Target, diadenosine tetraphosphate hydrolase from Bacillaceae: MESSLSNNKRGIAVVCNICEKHRNNEHILYEDNHWIVSMGPYESQVQGYIYLEPKRHIENWTEFNEDELLEMGKLIKKVESTIKRILDIDRLYVVTISEAVRHIHLHLIPREVGGEVRGLSLIEKATQQKASNMEMTMREFKSYENKIVLFLSD

Starting design, a 69-residue minibinder: NDSAGLRALKARIRDLLDEGEAPRKAPRLRRSDGKLTLTLFRYASEDARDVVEDYTEYEADDDGLRRTK

A model of the two together, with the target as the first chain:
């Protein structure tokens, strides 16, 4: 069980939100040996928005081992297949920034067929978590979570 | 085609969808070493649906779904 704490320059333990989320089993839908699939926040109002998060606390791409890299690609493909069974999407954006939370993580952001918000605007909508219109209800969000788990079992 | 275990696992998840009362904590899947494990969470009450009271774990294999916790 990996610690969510890391030290900074002043010797003060720094809490990693992603490590803590994993330890507390928050919003985890699926995991394999190296990766965790978790839901993006309801507040973003982007249906099917998903995080891929390595179990290890990794801050730089050069820190990944071979197994982690191999499984990442397979998992992206599996998640896209799962999303396509629930939503009519034209694109899956895969974005990594990891600036505020240094633990590397991938944003998987589906762009629906006919969606007017797309490209950088959609990425901003997802990652800023401040939708002005809450058209998706919490009940619908939870239904998506369960359907994602159902189809990830394939 | 799905194994008997996988069919039973999917049925458990589908039952949650059909109950009309989605659990606040979604079921969790773990795939490791060719095995698929399902964790189901139960709430302490309807009003405290973010408070997990208990959980159940199942392991799916070719022959069925076995409770492991």
């Amino acid at each position: 069980m990996e610690s969510s704490l890391s030290n900074n320059k002043r010797g003060i333990a720094v809490v990693c939100n992603i490590c803590e989320k994993h330890r507390n089993n928050e919003h985890i839908l699926y995991e394999d040996n190296h990766w965790i699939v978790s839901m993006g926040p309801y507040e973003s109002q982007v249906q099917g928005y998903i995080y891929l998060e390595p179990k290890r606390h990794i801050e730089n791409w050069t820190e990944f081992n071979e197994d982690e890299l191999l499984e990442m690609g397979k998992l992206i493909k599996k998640v896209e297949s799962t999303i396509k069974r629930i939503l009519d999407i034209d694109r899956l954006y895969v974005v990594t920034i990891s600036e505020a939370v240094r633990h590397i993580h991938l944003h998987l952001i589906p762009r629906e067929v006919g969606g007017e918000v797309r490209g950088l605007s959609l990425i901003e909508k997802a990652t800023q978590q401040k939708a002005s219109n809450m058209e998706m209800t919490m009940r619908e969000f939870k239904s998506y979570e369960n359907k994602i788990v159902l189809f990830l079992s394939d | 085609n799905d194994s008997a275990g996988l069919r039973a696992l999917k049925a458990r998840i589908r039952d949650l969808l059909d109950e009309g009362e989605a659990p606040r904590k979604a079921p969790r899947l773990r795939r490791s070493d060719g095995k698929l494990t399902l964790t189901l969470f139960r709430y302490a009450s309807e009003d405290a649906r973010d408070v997990v009271e208990d959980y159940t774990e199942y392991e799916a294999d070719d022959d069925g779904l076995r409770r492991t916790k």

The site on the target combines a helical stretch, from Met138 to Ser153, with an exposed strand running from Leu29 to Glu31. The binder sets its first helix against the target's helix and pairs its first strand with the target's strand. All structures and binding effects here are computed, and only experiments could confirm them.

## Position 31

Q: What does p.Arg31Leu do in the binder's first strand?

A: It is predicted to be tolerated, with little change. Leucine gives up arginine's hydrogen bonds to target Tyr30 and the backbone of Ser153 and Asp154, but keeps the backbone pairing with Glu31. Removing a positive charge near target Lys78 may offset the losses. The starting design stays.

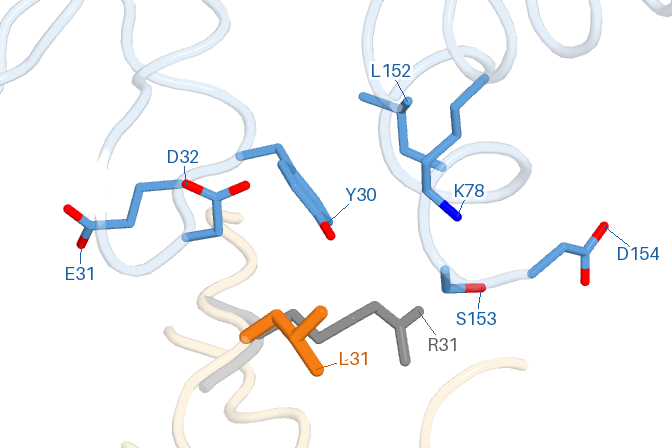
The p.Arg31Leu edit, with the old side chain gray, the new one orange, and target residues including Tyr30, Glu31 and Lys78 blue. The close-ups each come from a single predicted structure, whose polar contacts are dashed; a bond that most other predictions lack is treated as absent in the text.

## Position 10

Q: How does p.Lys10Asn fare in the first helix?

A: It is expected to reduce affinity sharply and is set aside. Lysine lies against target Leu150 and forms a salt bridge with Asp154. Asparagine is shorter and uncharged, so it probably does neither job well, though the binder's placement becomes too uncertain to tell.

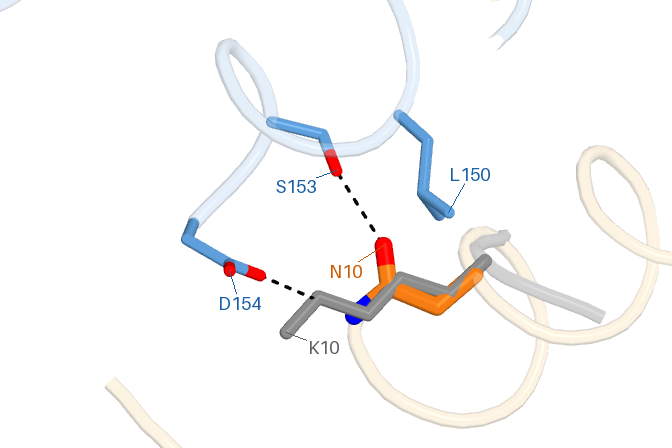
The p.Lys10Asn edit beside target Leu150, Ser153 and Asp154.

## Position 13

Q: What about p.Ile13Gln, a turn further along?

A: The modelled interface deteriorates, so the edit is dropped. Isoleucine covers target Val149 and Leu150, whereas glutamine retains only Leu150. A polar amide is likely a poor partner for this hydrophobic patch.

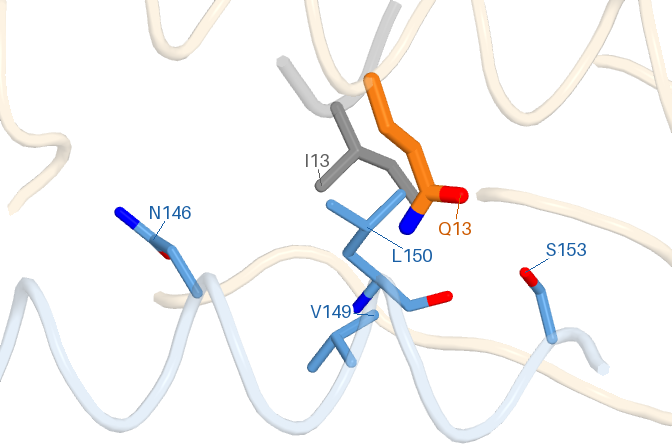
The p.Ile13Gln edit near target Val149 and Leu150.

## Position 25

Q: What happens with p.Lys25Phe in the first strand?

A: Predicted affinity hardly moves, and the starting design stays. Lysine's hydrogen bond to the backbone of target Asn25 disappears, and the ring only grazes Asn146. Elsewhere, binder Pro27 meets Asn146 while Ala26 leaves Glu145, changes that may roughly cancel.

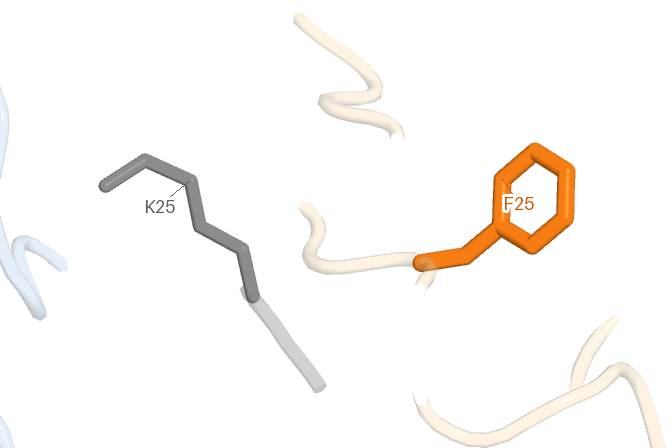
The p.Lys25Phe edit, with the old binder laid onto the new pose.

## Position 28

Q: How does p.Arg28Met affect the same strand?

A: It is predicted to be tolerated, without a gain that would carry it forward. Methionine loses the salt bridge to target Glu31 and the hydrogen bond to Asn25, yet still rests against Asn25 and Ile28. A long side chain seems sufficient here, even without charge.

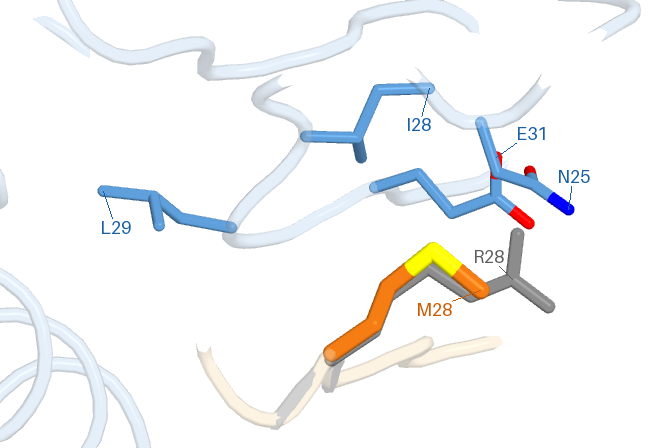
The p.Arg28Met edit with target Asn25, Ile28 and Glu31.

## Position 10 again

Q: What does p.Lys10Glu do?

A: It is predicted to destabilize the complex severely and is discarded. No reliable binding arrangement emerges. Glutamate puts a negative charge where lysine paired with target Asp154, which invites repulsion. Since neutral asparagine also fares badly, losing lysine's reach and positive charge is the likelier shared cause.

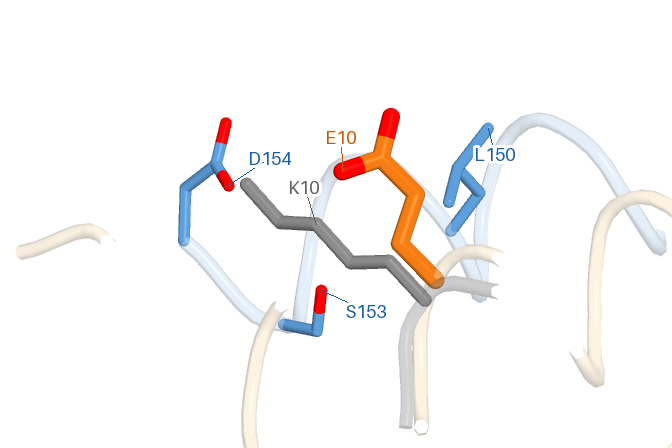
The p.Lys10Glu edit beside target Leu150 and Asp154.

## Position 25 again

Q: How does p.Lys25Ile fare?

A: It is expected to enhance affinity and gives the best design so far. The bond to target Asn25 gives way to a hydrogen bond from the residue's own backbone to Lys142. Binder Arg49 gains a salt bridge with target Glu145, despite approaching the like-charged Lys142, and Pro27 reaches Asn146. Isoleucine branches close to the backbone and suits strands, so it may shape this segment in a way phenylalanine does not.

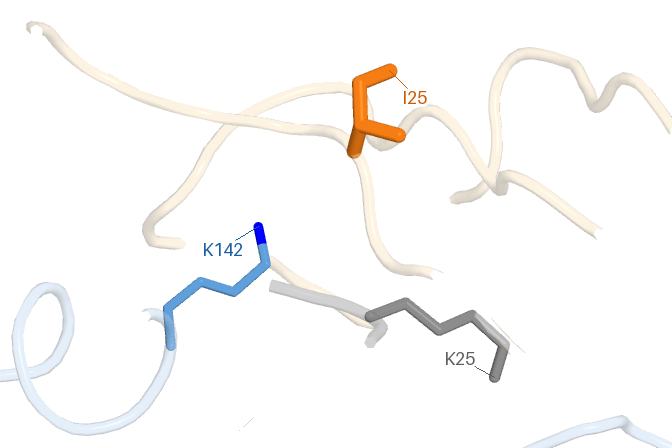
The p.Lys25Ile edit near target Lys142, with the old binder laid onto the new pose.

## Position 27

Q: With Ile25 in place, what does p.Pro27Ala do?

A: The modelled interface improves, and this becomes the best design so far. Alanine keeps proline's contact with target Val149 and adds a backbone hydrogen bond to Asn146, plausibly because it has the backbone NH that proline lacks. The backbone of binder Ile25 now bonds to Asn146 too, while Ala22 and Pro23 settle against target Ser143 and Arg139.

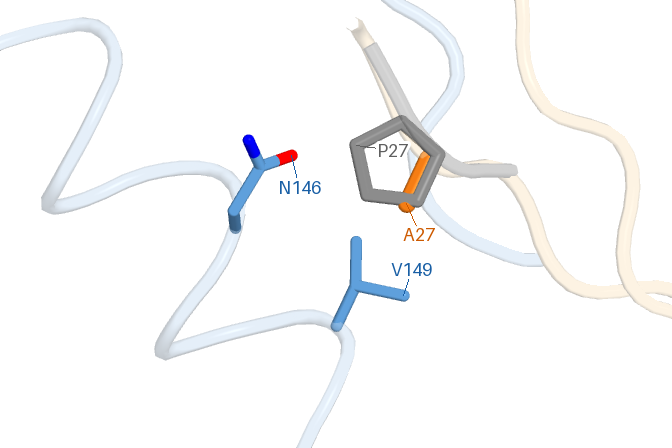
The p.Pro27Ala edit with target Asn146 and Val149.

## Position 29

Q: What follows from p.Leu29Ala in the first strand?

A: It is predicted to be damaging and is not kept. Backbone pairing with target Leu29 and Glu31 survives, as does contact with Tyr30, but alanine no longer reaches Val149, Leu152 or Ser153. Leucine's hydrophobic bulk appears to tie the strand pairing to the target's helix.

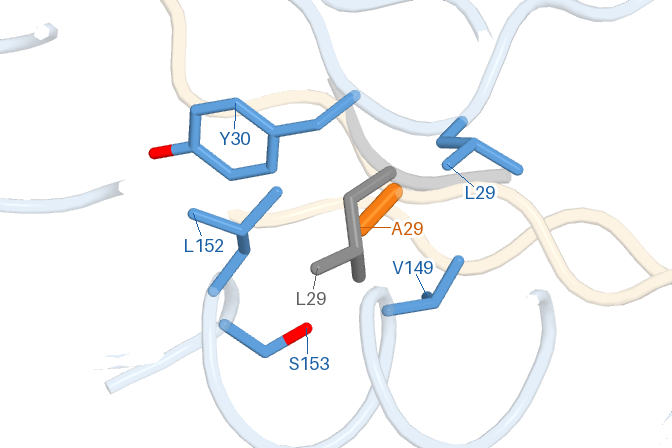
The p.Leu29Ala edit among target Tyr30, Val149, Leu152 and Ser153.

## Position 32

Q: What about p.Ser32Arg, further along that strand?

A: Predicted affinity is essentially unchanged, and the best design so far stands. Serine's hydrogen bond to target Asn33 is lost, and arginine sits near the positively charged Lys55. Neither seems to cost much, perhaps because the position is peripheral.

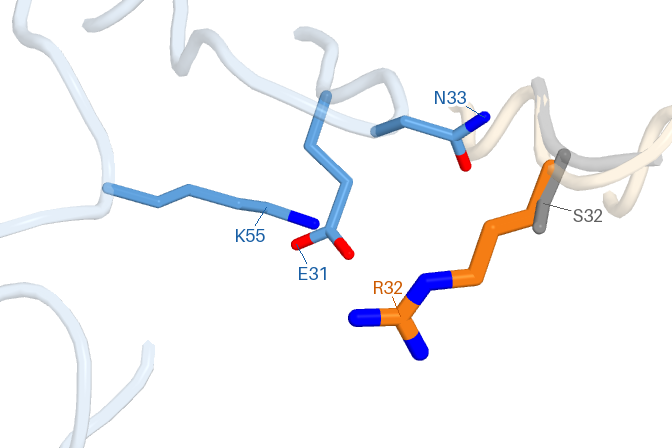
The p.Ser32Arg edit near target Asn33 and Lys55.

## Position 51

Q: How does p.Val51Ala fare in a binder loop?

A: The modelled interface deteriorates greatly, and valine stays. It only brushes target Asn25, and alanine makes no lasting contact, which hardly explains so large an effect. However, binder Ile25 and Ala27 both lose their backbone bonds to target Asn146, suggesting that valine supports the binder's local shape.

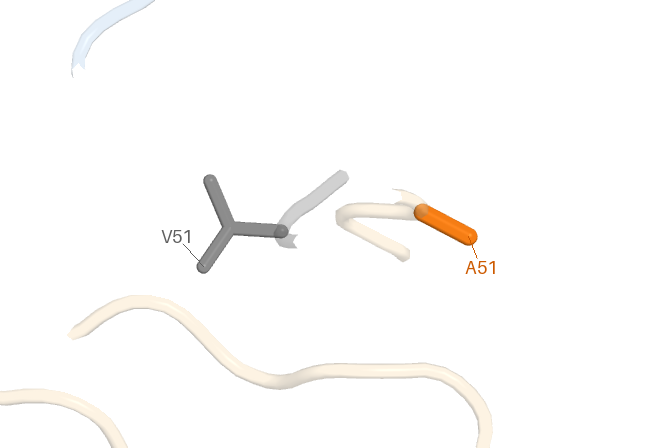
The p.Val51Ala edit, with the old binder laid onto the new pose.

## Position 41

Q: What does p.Phe41Thr do in the second strand?

A: It is expected to reduce affinity and is left behind. Phenylalanine rests against target Asn25, while the smaller threonine has no stable partner on the target. Binder Tyr43 also loses target Lys142, and Ala27 its bond to Asn146, so the ring may help position other residues.

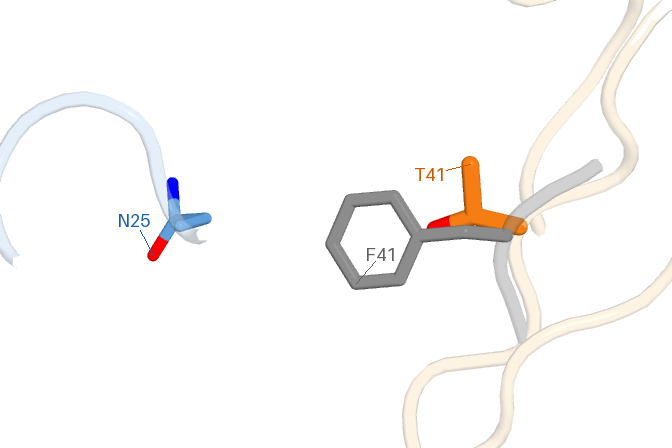
The p.Phe41Thr edit beside target Asn25.

## Position 48

Q: What happens with p.Ala48Gly in the loop after the second strand?

A: It is predicted to destabilize the complex strongly, so alanine remains. Alanine's backbone hydrogen-bonds to target Lys142, but glycine holds no consistent contact. Binder Pro23 also loses Arg139 and Lys142 on the target. Glycine could form the same backbone bond, so its extra flexibility is a plausible culprit.

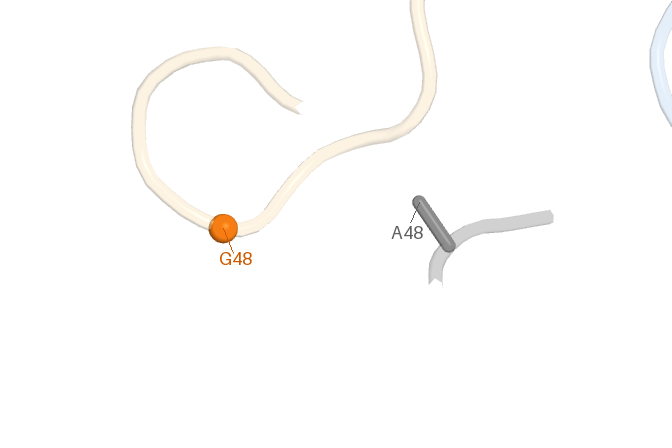
The p.Ala48Gly edit, with the old binder laid onto the new pose.

## Position 27 again

Q: How does p.Ala27Tyr compare?

A: It is predicted to be highly damaging, and Ala27 is retained. Tyrosine touches target Asn146 and Val149 but loses the backbone bond to Asn146. In the binder's helix, Ile13 parts from target Val149 and Leu17 from Lys147. The ring probably crowds a spot that suits a small residue with a free backbone NH.

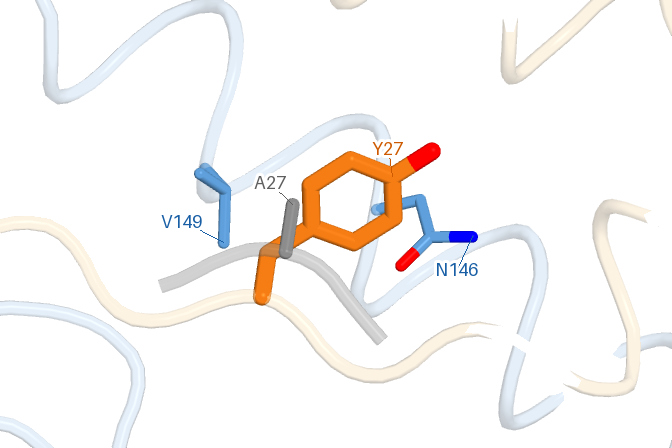
The p.Ala27Tyr edit with target Asn146 and Val149.

## Position 17

Q: What does p.Leu17Trp do in the first helix?

A: A large drop in affinity is expected, and the edit is dropped. Leucine fits against target Ser143, Asn146 and Lys147. Tryptophan keeps Lys147 and picks up Leu150 but leaves the other two. Binder Ala22 and Pro23 lose packing contacts, and Ile25 its bond to Asn146, as though the bulky ring displaces that segment.

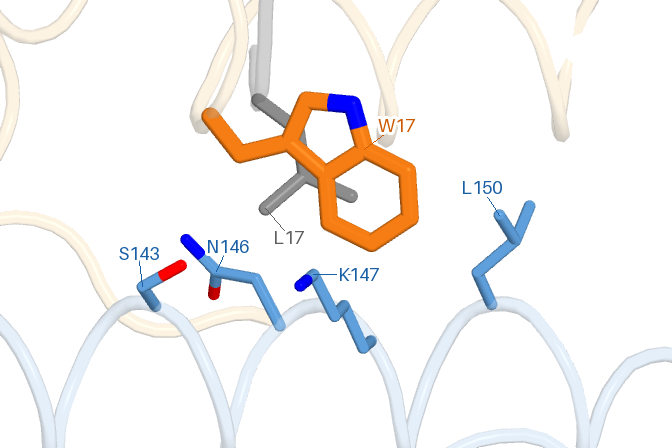
The p.Leu17Trp edit among target Ser143, Asn146, Lys147 and Leu150.

## Position 41 again

Q: How does p.Phe41Ile fare?

A: The modelled interface deteriorates, and phenylalanine stays. Like threonine, isoleucine fails to hold the contact with target Asn25, and binder Tyr43 again loses target Lys142. Hydrophobicity alone seems insufficient, so the ring's size or shape probably matters.

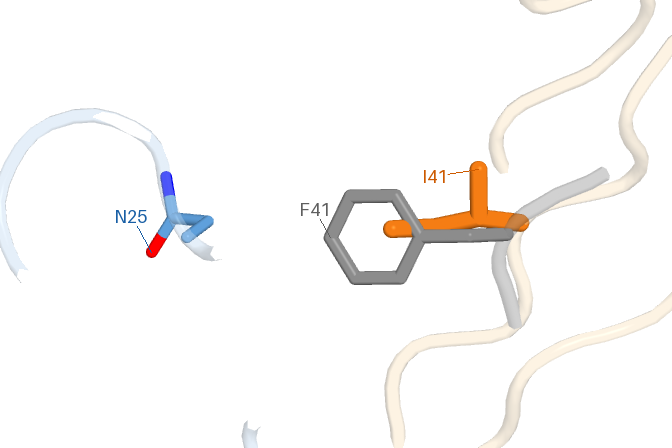
The p.Phe41Ile edit beside target Asn25.

## What this target wants

The best design overall carries p.Lys25Ile and p.Pro27Ala. It is predicted to bind far better than the start, with a confidently modelled interface.

Final design: NDSAGLRALKARIRDLLDEGEAPRIAARLRRSDGKLTLTLFRYASEDARDVVEDYTEYEADDDGLRRTK

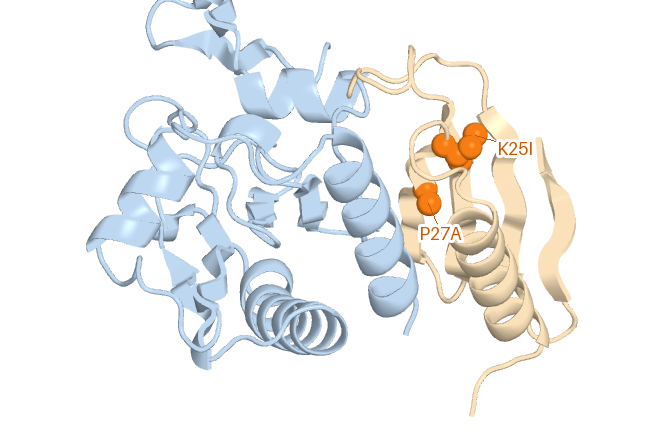
The final complex, with the target pale blue, the binder pale orange, and side chains that differ from the start as orange spheres.

The predictions favor a binder that pairs with the target's strand while fitting closely along its helix. Binder Ile13 and Leu29 supply hydrophobic side chains for the patch around target Val149, and Lys10 supplies length and positive charge beside Leu150 and Asp154. Leucine at binder position 17, isoleucine at 25 and a small alanine at 27 go with close contact around target Asn146, including backbone hydrogen bonds. Binder Phe41, Ala48 and Val51 appear to support the fit near target Asn25, Lys142 and Asn146.

Binder positions 28, 31 and 32 each tolerate the replacement tried. The predictions argue against bulky rings at 17 or 27, proline at 27, a polar residue at 13, glycine at 48, smaller side chains at 29, 41 or 51, and giving up the lysine at 10.